# Redesigning a minibinder against a Chitinophaga DUF6265 protein

The target was a DUF6265 domain-containing protein from Chitinophaga.

Target sequence: MVRKLLYSSSLLIIFCLNAATAQVTNADFHYLDRMEGNWAMHTKRSTFREIWTRINADSWQGISWRIVGNDSVKQDEMKVLRTSEGIFYTIAAVTDPQNGQPIRFKLRVLKTIGFVAENTGSNYPQKITYRWKDDKHMDAHFEGKQEKTFSEIILQYVKE

Starting binder: MLIIRVPPEDVRAVIAAQSGSAEVHPPREDDPDRVVLAYPDADDDGPPGISPRDSVRRVLRRVR

All structures here were modeled, and the effects on binding are estimates that have not been tested experimentally.

## Round 1

Applied to the starting binder, L2->K, D43->E, D44->E and L60->R were predicted to strongly disfavor binding. Binder D43 and D44 had formed salt bridges with target R45 and R66, respectively, while both leucines only grazed the target. The variant could not be placed reliably, which left the cause open, and the starting design remained the incumbent.

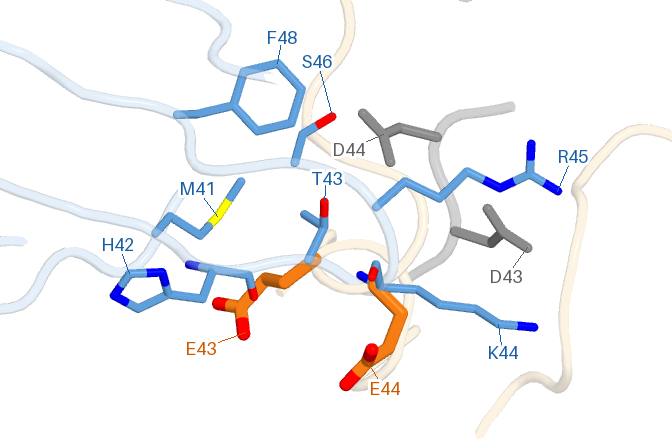
D43->E and D44->E laid onto the earlier pose near target K44, R45, S46 and F48, with old side chains gray, new ones orange and target residues blue. Only one of the repeated predictions is pictured each time, with dashes for its possible hydrogen bonds; the discussion ignores those that don't recur across predictions.

## Round 2

The predicted effect of G49->H on binding was favorable. The loop glycine had only brushed target Q75 and T95, whereas the histidine packed against T95. Nearby, the backbone of binder G46 gained a hydrogen bond to target R66, as did those of binder P48 and I50 to target Q75. Replacing a flexible glycine probably helped settle the whole loop.

H49 was carried forward. In this new incumbent, binder I3 paired with target E152 instead of I154, and binder D43 lay against target M41 and F48.

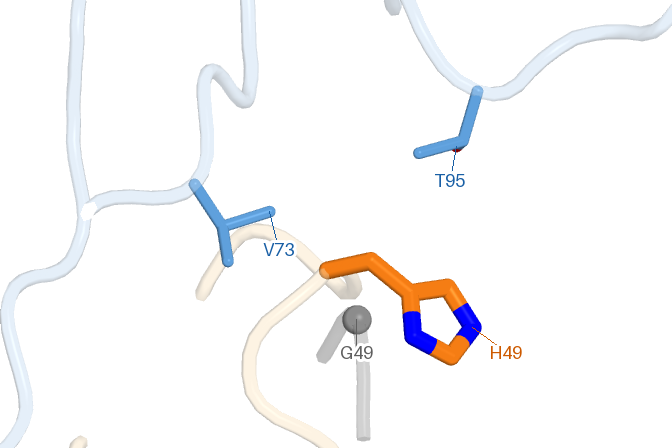
G49->H beside target V73 and T95.

## Round 3

The variant with I3->L, D41->W, R53->M and V56->T was predicted to bind far less tightly than the incumbent. In the binder's second helix, R53 had made salt bridges with target E50 and D76. Methionine could not, and lay against target I91, I103 and P125. Binder V56 had packed against target Y124 and S151 through I153, but the more polar threonine found no stable partner.

Binder L3 kept its strand pairing and W41 reached target M41 and I154, yet the pose shifted and binder P52 left target F48 and L155. The helix substitutions were plausible culprits, though neither was isolated.

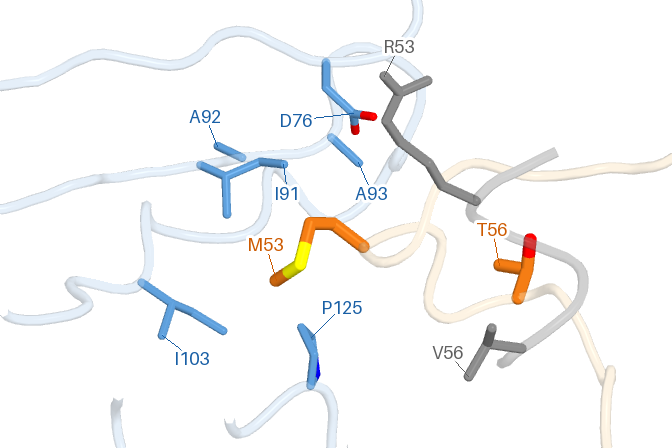
R53->M and V56->T near target D76, I91, I103 and P125, with the old binder laid onto the new pose.

## Round 4

Together, L2->R, D44->E, R57->A and R64->A gave a predicted loss of affinity. Arginine at binder position 2 gave up the leucine's packing against target I153. Binder E44 kept much of the aspartate's network and added a salt bridge to target R45, but the backbone bonds from binder residues 44 and 46 to target R66 disappeared, perhaps because the longer acid displaced the loop. Binder A57 still touched target Y124, and A64 rested against target Q146.

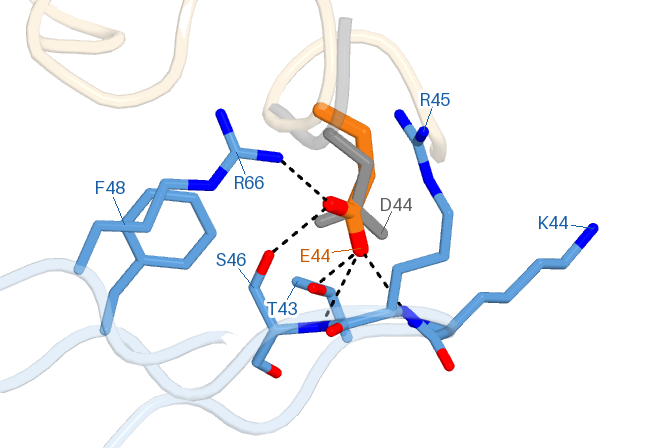
D44->E among target T43, K44, R45, S46 and R66.

## Round 5

Applied alone to the incumbent, D43->E strongly disfavored binding in the model. The aspartate had lain against target M41 and F48, while the glutamate left both and merely skimmed target K44. With the charge unchanged, the extra methylene seemed a poor fit for the loop in this particular background.

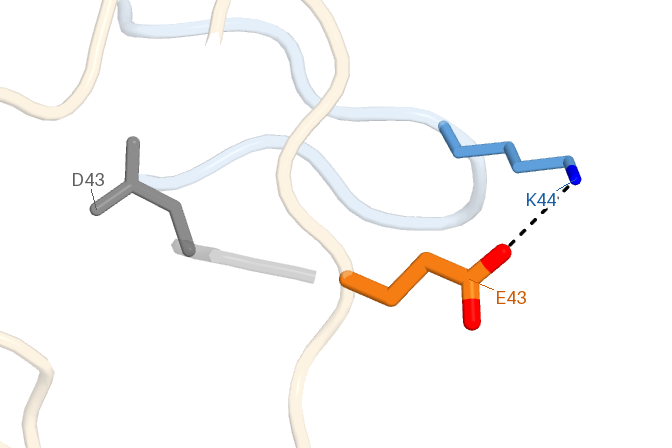
D43->E near target K44, with the old binder laid onto the new pose.

## Round 6

For P7->R, D43->N, S51->N and R61->T, the computed effect on binding was unfavorable. Binder residue 7 loosened its hold on target K148, residue 43 drew back from target M41 and F48, and H49 came off target T95. Binder N51 preserved the serine's contacts with target Q75 and D76, and position 61 stayed peripheral. The lost packing apparently outweighed new backbone bonds to target R45 and R66.

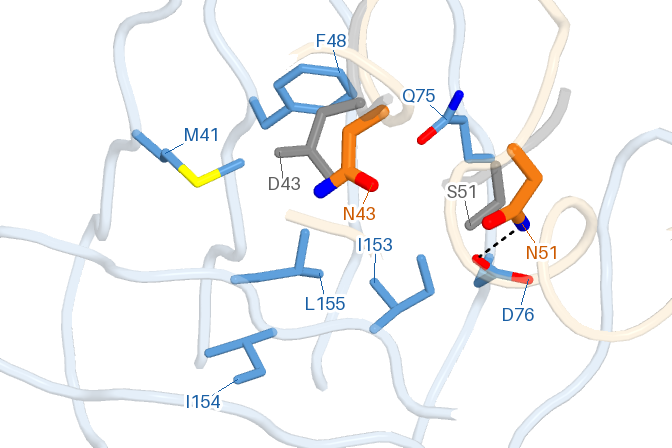
D43->N and S51->N with target M41, F48, Q75 and D76.

## Round 7

The variant carrying V6->T, R34->K, V56->L and L60->Y was expected to bind less tightly than the incumbent. Binder L60 had nestled among target Y124, G144, K145, Q146, T149 and S151. Tyrosine hydrogen-bonded to S151 but packed against only Y124 and Q146, suggesting that the ring fitted less well.

Binder L56 kept the valine's partners, T6 traded packing against target T149 for a bond to target S151, and K34 lost the arginine's bond to the target K148 backbone. Farther off, binder D44 lost its bonds to target T43 and S46.

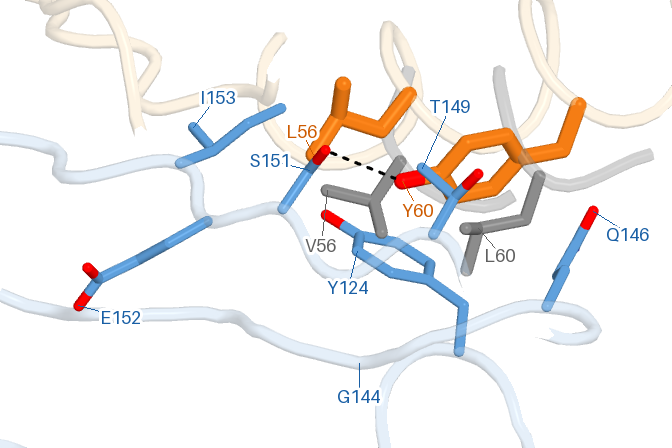
L60->Y and V56->L against target Y124, Q146, S151 and I153.

## Round 8

Combining L2->Q, D43->E, D54->E and R57->M gave a predicted gain in affinity. On the binder's first strand, Q2 exchanged packing against target I153 for a hydrogen bond to target S151. Binder E43 lay across target M41, F48, I153 and L155, presumably using its longer aliphatic stem. Binder M57 kept the contact with target Y124, although E54 came near the like charge of target D96.

D43->E had been very costly alone, so its effect evidently depended on the accompanying substitutions, in a way the contacts did not explain. All four were carried forward.

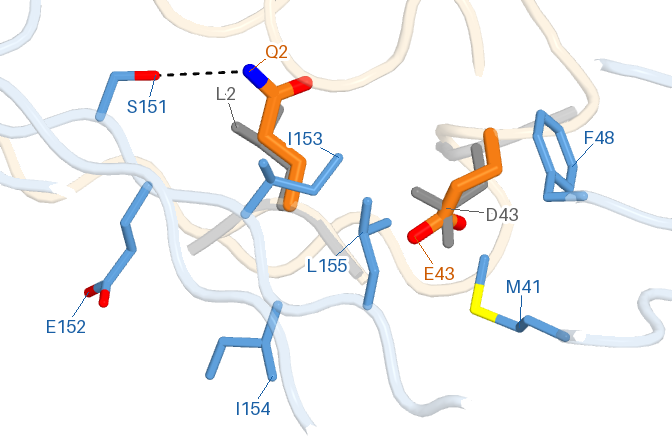
D43->E and L2->Q with target M41, F48, S151, I153 and L155.

## Round 9

Introduced into the new incumbent, D41->I, E43->T, P52->V and M57->Y were predicted to weigh heavily against binding. Binder residue 41 lost its salt bridge with target K44 and moved onto target F48 and I153, while the short T43 left that patch for a backbone bond to target R66. Binder V52 retained hydrophobic contacts, but Y57 left target Y124 for Q146. The added nonpolar surface apparently could not make up for the rearranged loop.

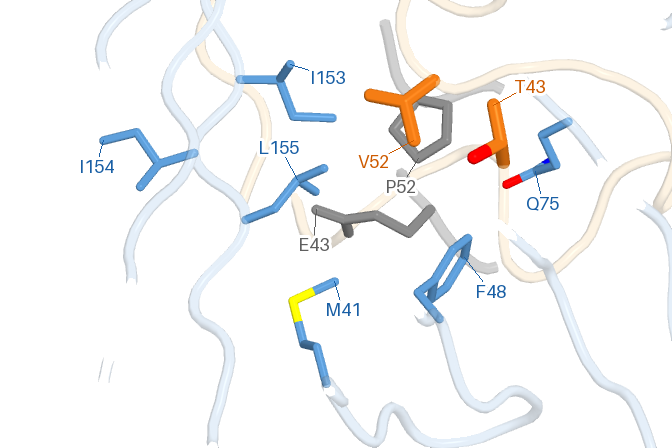
P52->V and E43->T near target M41, F48, I153 and L155.

## Round 10

The modeled effect of R5->V, R34->A, R53->V and E54->K on binding was strongly unfavorable. No reliable pose emerged. Binder R5 had paired with target E152 and, like binder R34, packed against target F150, while binder R53 had reached target I91 and F142. Shortening these arginines probably cost more than could be gained by reversing the charge beside target D96.

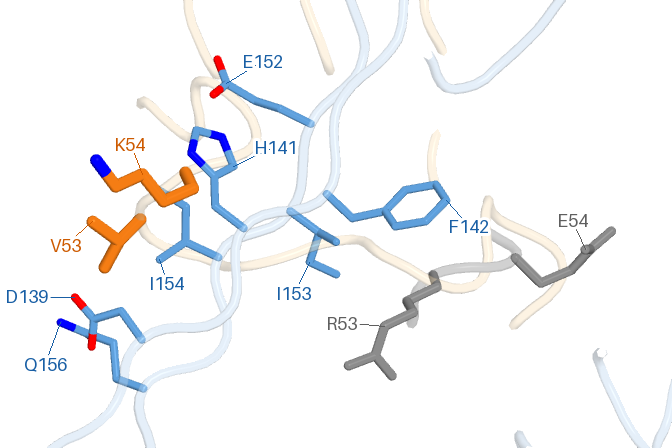
R53->V and E54->K laid onto the earlier pose, with target H141, F142, E152 and I153.

## Round 11

The R34->K variant was predicted to bind about as tightly as the incumbent. The arginine had packed against target F150 and bonded to the target K148 backbone, but it also sat near the positive target K145. Lysine simply packed against K148, so lost contacts and relieved repulsion may have canceled out. The incumbent kept R34.

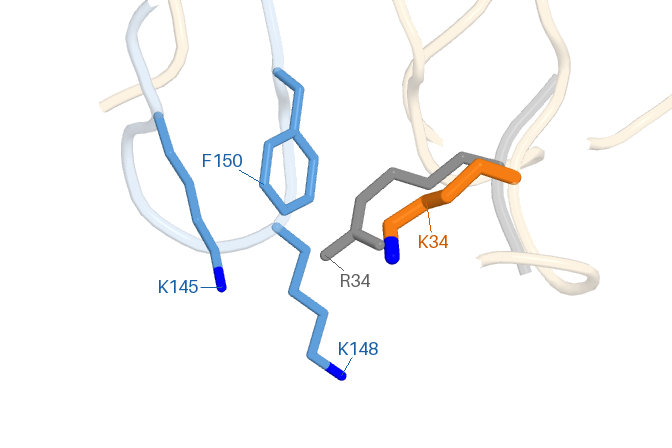
R34->K beside target K145, K148 and F150.

## Round 12

The set V6->L, E43->I, L60->Q and R64->T produced a large predicted loss of affinity. Binder Q60 replaced the leucine's broad packing with a hydrogen bond to the target T149 backbone, probably a poor trade. Binder L6 scarcely reached T149, where the valine had packed, and I43 held target M41 and F48 but lost I153 and L155. A new contact between binder T64 and target Q146 did not rescue the design.

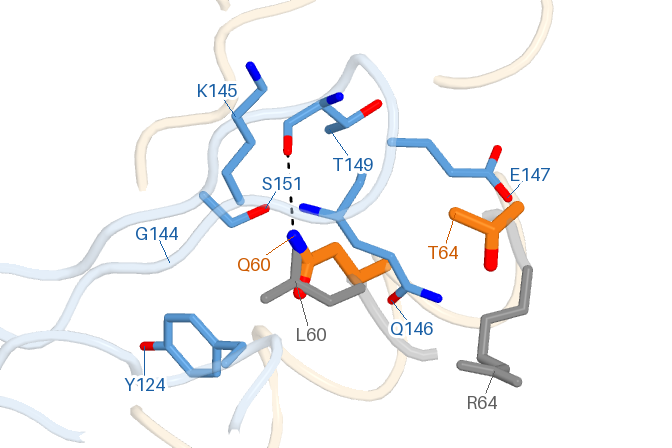
L60->Q and R64->T near target Y124, Q146, T149 and S151.

## Round 13

Applied to the incumbent, R5->V, R53->N, V56->H and V63->H were computed to strongly disfavor binding. Along the second helix, binder R53 had rested on target I91 and F142, V56 on a patch including target F142 and I153, and V63 on target Q146 and T149. None of their polar replacements held a lasting contact, consistent with a helix face that needed nonpolar packing. The binder adopted a different pose, with the backbone of V5 pairing with target E152 instead of F150.

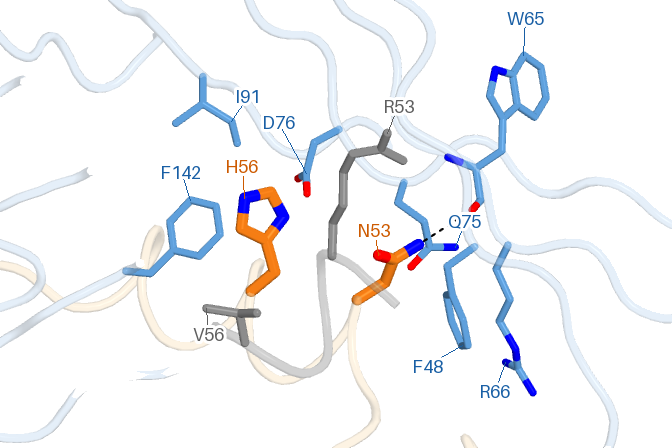
V56->H and R53->N with target F48, D76, I91 and F142, the old binder laid onto the new pose.

## Round 14

For L60->G alone, the predicted effect on binding was unfavorable. Glycine made a backbone hydrogen bond to target Q146 but vacated the site between target Y124 and the G144 to S151 segment. Binder V56 and V63 also lost contact with target E143 and T149, respectively. This round isolated the leucine's value, which probably came from filling that site and perhaps from stabilizing the helix.

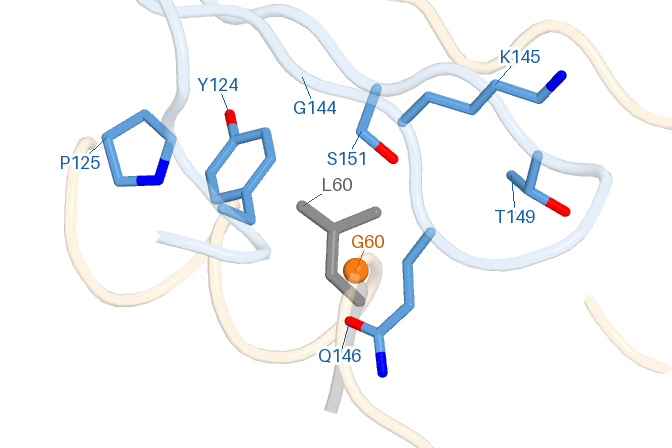
L60->G among target Y124, G144, K145, Q146, T149 and S151.

## Round 15

With Q2->H, I4->T, V6->Y and R53->H, the binder was predicted to hold the target far less tightly than the incumbent did. Binder Q2 had bonded to target S151, V6 had packed against target T149, and R53 had lain against target I91 and F142, while I4 was marginal. Altering strand and helix together may have undermined both, but the variant had no dependable pose to inspect.

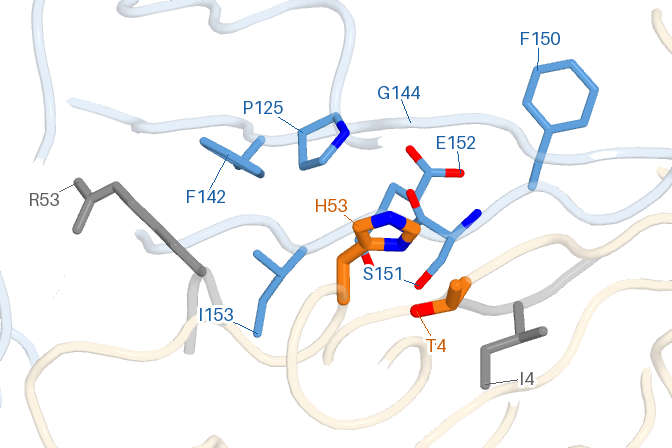
R53->H and I4->T laid onto the earlier pose near target P125, F142, F150 and S151.

## Round 16

The substitutions S19->G, A22->P, G46->V and R61->E yielded a predicted gain in affinity. Binder positions 19 and 22 had no persistent target contact before or after, V46 kept the glycine's backbone bond to target R66, and E61 gave up the arginine's packing against target Y124. Binder R5 gained a salt bridge to target E143, but D41 lost its bridge to target K44 and Q2 its bond to target S151.

These contacts did not readily explain the gain, though proline and valine may have stiffened their loops. All four substitutions were carried forward.

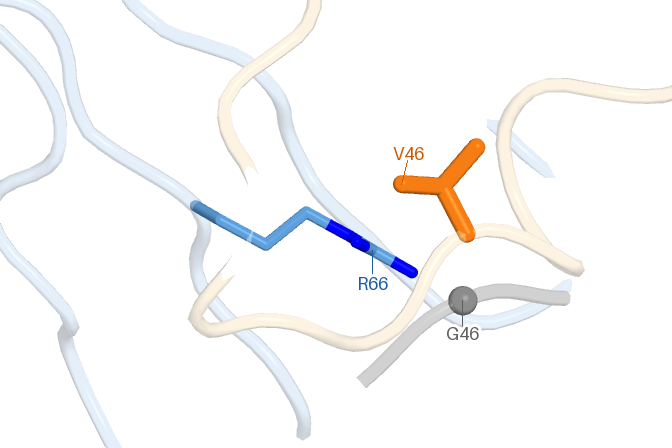
G46->V beside target R66.

## Round 17

Applied to that incumbent, R5->F, E43->D, P47->Y and S51->Y sharply disfavored predicted binding. Phenylalanine could not replace binder R5's salt bridges to target E143 and E152. Tyrosine may have been too bulky where binder S51 met target Q75 and D76, and residue 43 was shortened where it lay against target M41 and F48. Binder P47 had only skirted target R66. With no trustworthy pose, the blame could not be apportioned.

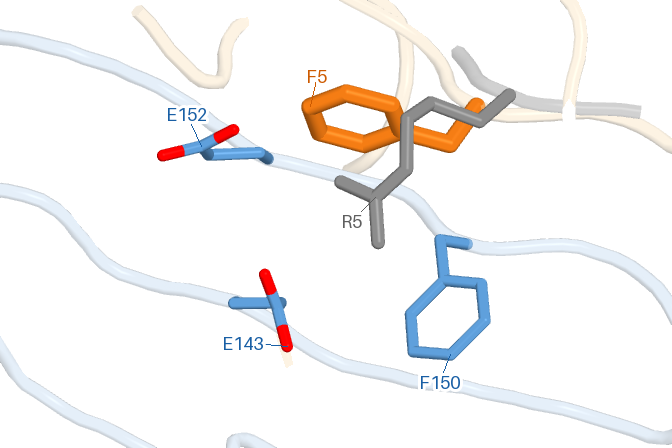
R5->F laid onto the earlier pose beside target E143, F150 and E152.

## Round 18

The computed effect of Q2->L, I50->V, E54->D and M57->R on binding was essentially neutral. Binder V50 kept the backbone bond to target Q75, R57 packed against target Y124 as methionine had, and position 2 remained marginal. Binder D54 no longer sat near target D96, and D41 regained its salt bridge with target K44, but R5 lost its bridge to target E143. These changes seemed to balance, and the incumbent stayed.

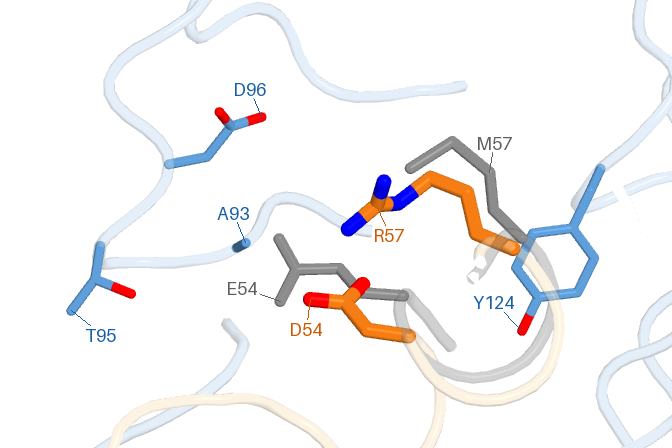
E54->D and M57->R near target T95, D96 and Y124.

## The final design and what the target wanted

The best design came from round 16 and was predicted to bind far better than the start. It carried L2->Q, S19->G, A22->P, D43->E, G46->V, G49->H, D54->E, R57->M and R61->E.

Final binder: MQIIRVPPEDVRAVIAAQGGSPEVHPPREDDPDRVVLAYPDAEDDVPPHISPRESVMRVLERVR

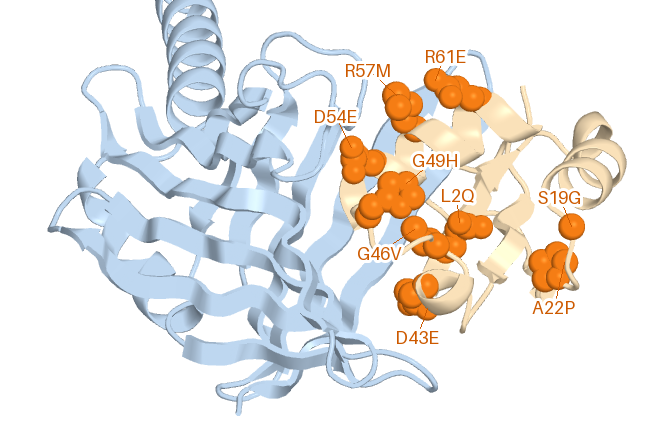
The final complex, with the target pale blue, the binder pale orange and side chains that differ from the start as orange spheres.

The predictions favored a first strand whose backbone, at binder M1, I3 and R5, paired with target I154, E152 and F150. Arginine at position 5 also suited the acidic target E143 and E152.

In the binder's long loop, they favored a short acid at 44 to hydrogen-bond with target T43 through S46, an acid at 45 facing target R45, histidine at 49 beside target T95, and a small polar residue at 51 for target Q75 and D76. G49->H was the only gain traced to a single substitution. Binder position 43 did best lying against target M41 and F48, with the choice of aspartate or glutamate depending on context.

On the second helix, they favored compact nonpolar residues: P52 against target F48 and L155, V56 against target F142 and I153, and L60 between target Y124 and T149. Binder R53 supplied both a charge for target D76 and a long stem for target I91 and F142. Binder position 34 tolerated lysine, and position 57 could be methionine or arginine.

The predictions argued against removing the binder's L60 side chain or making it polar or aromatic, lengthening D44, and replacing R5, R53 or V56. Apart from L60->G, those warnings rested on substitutions made in groups.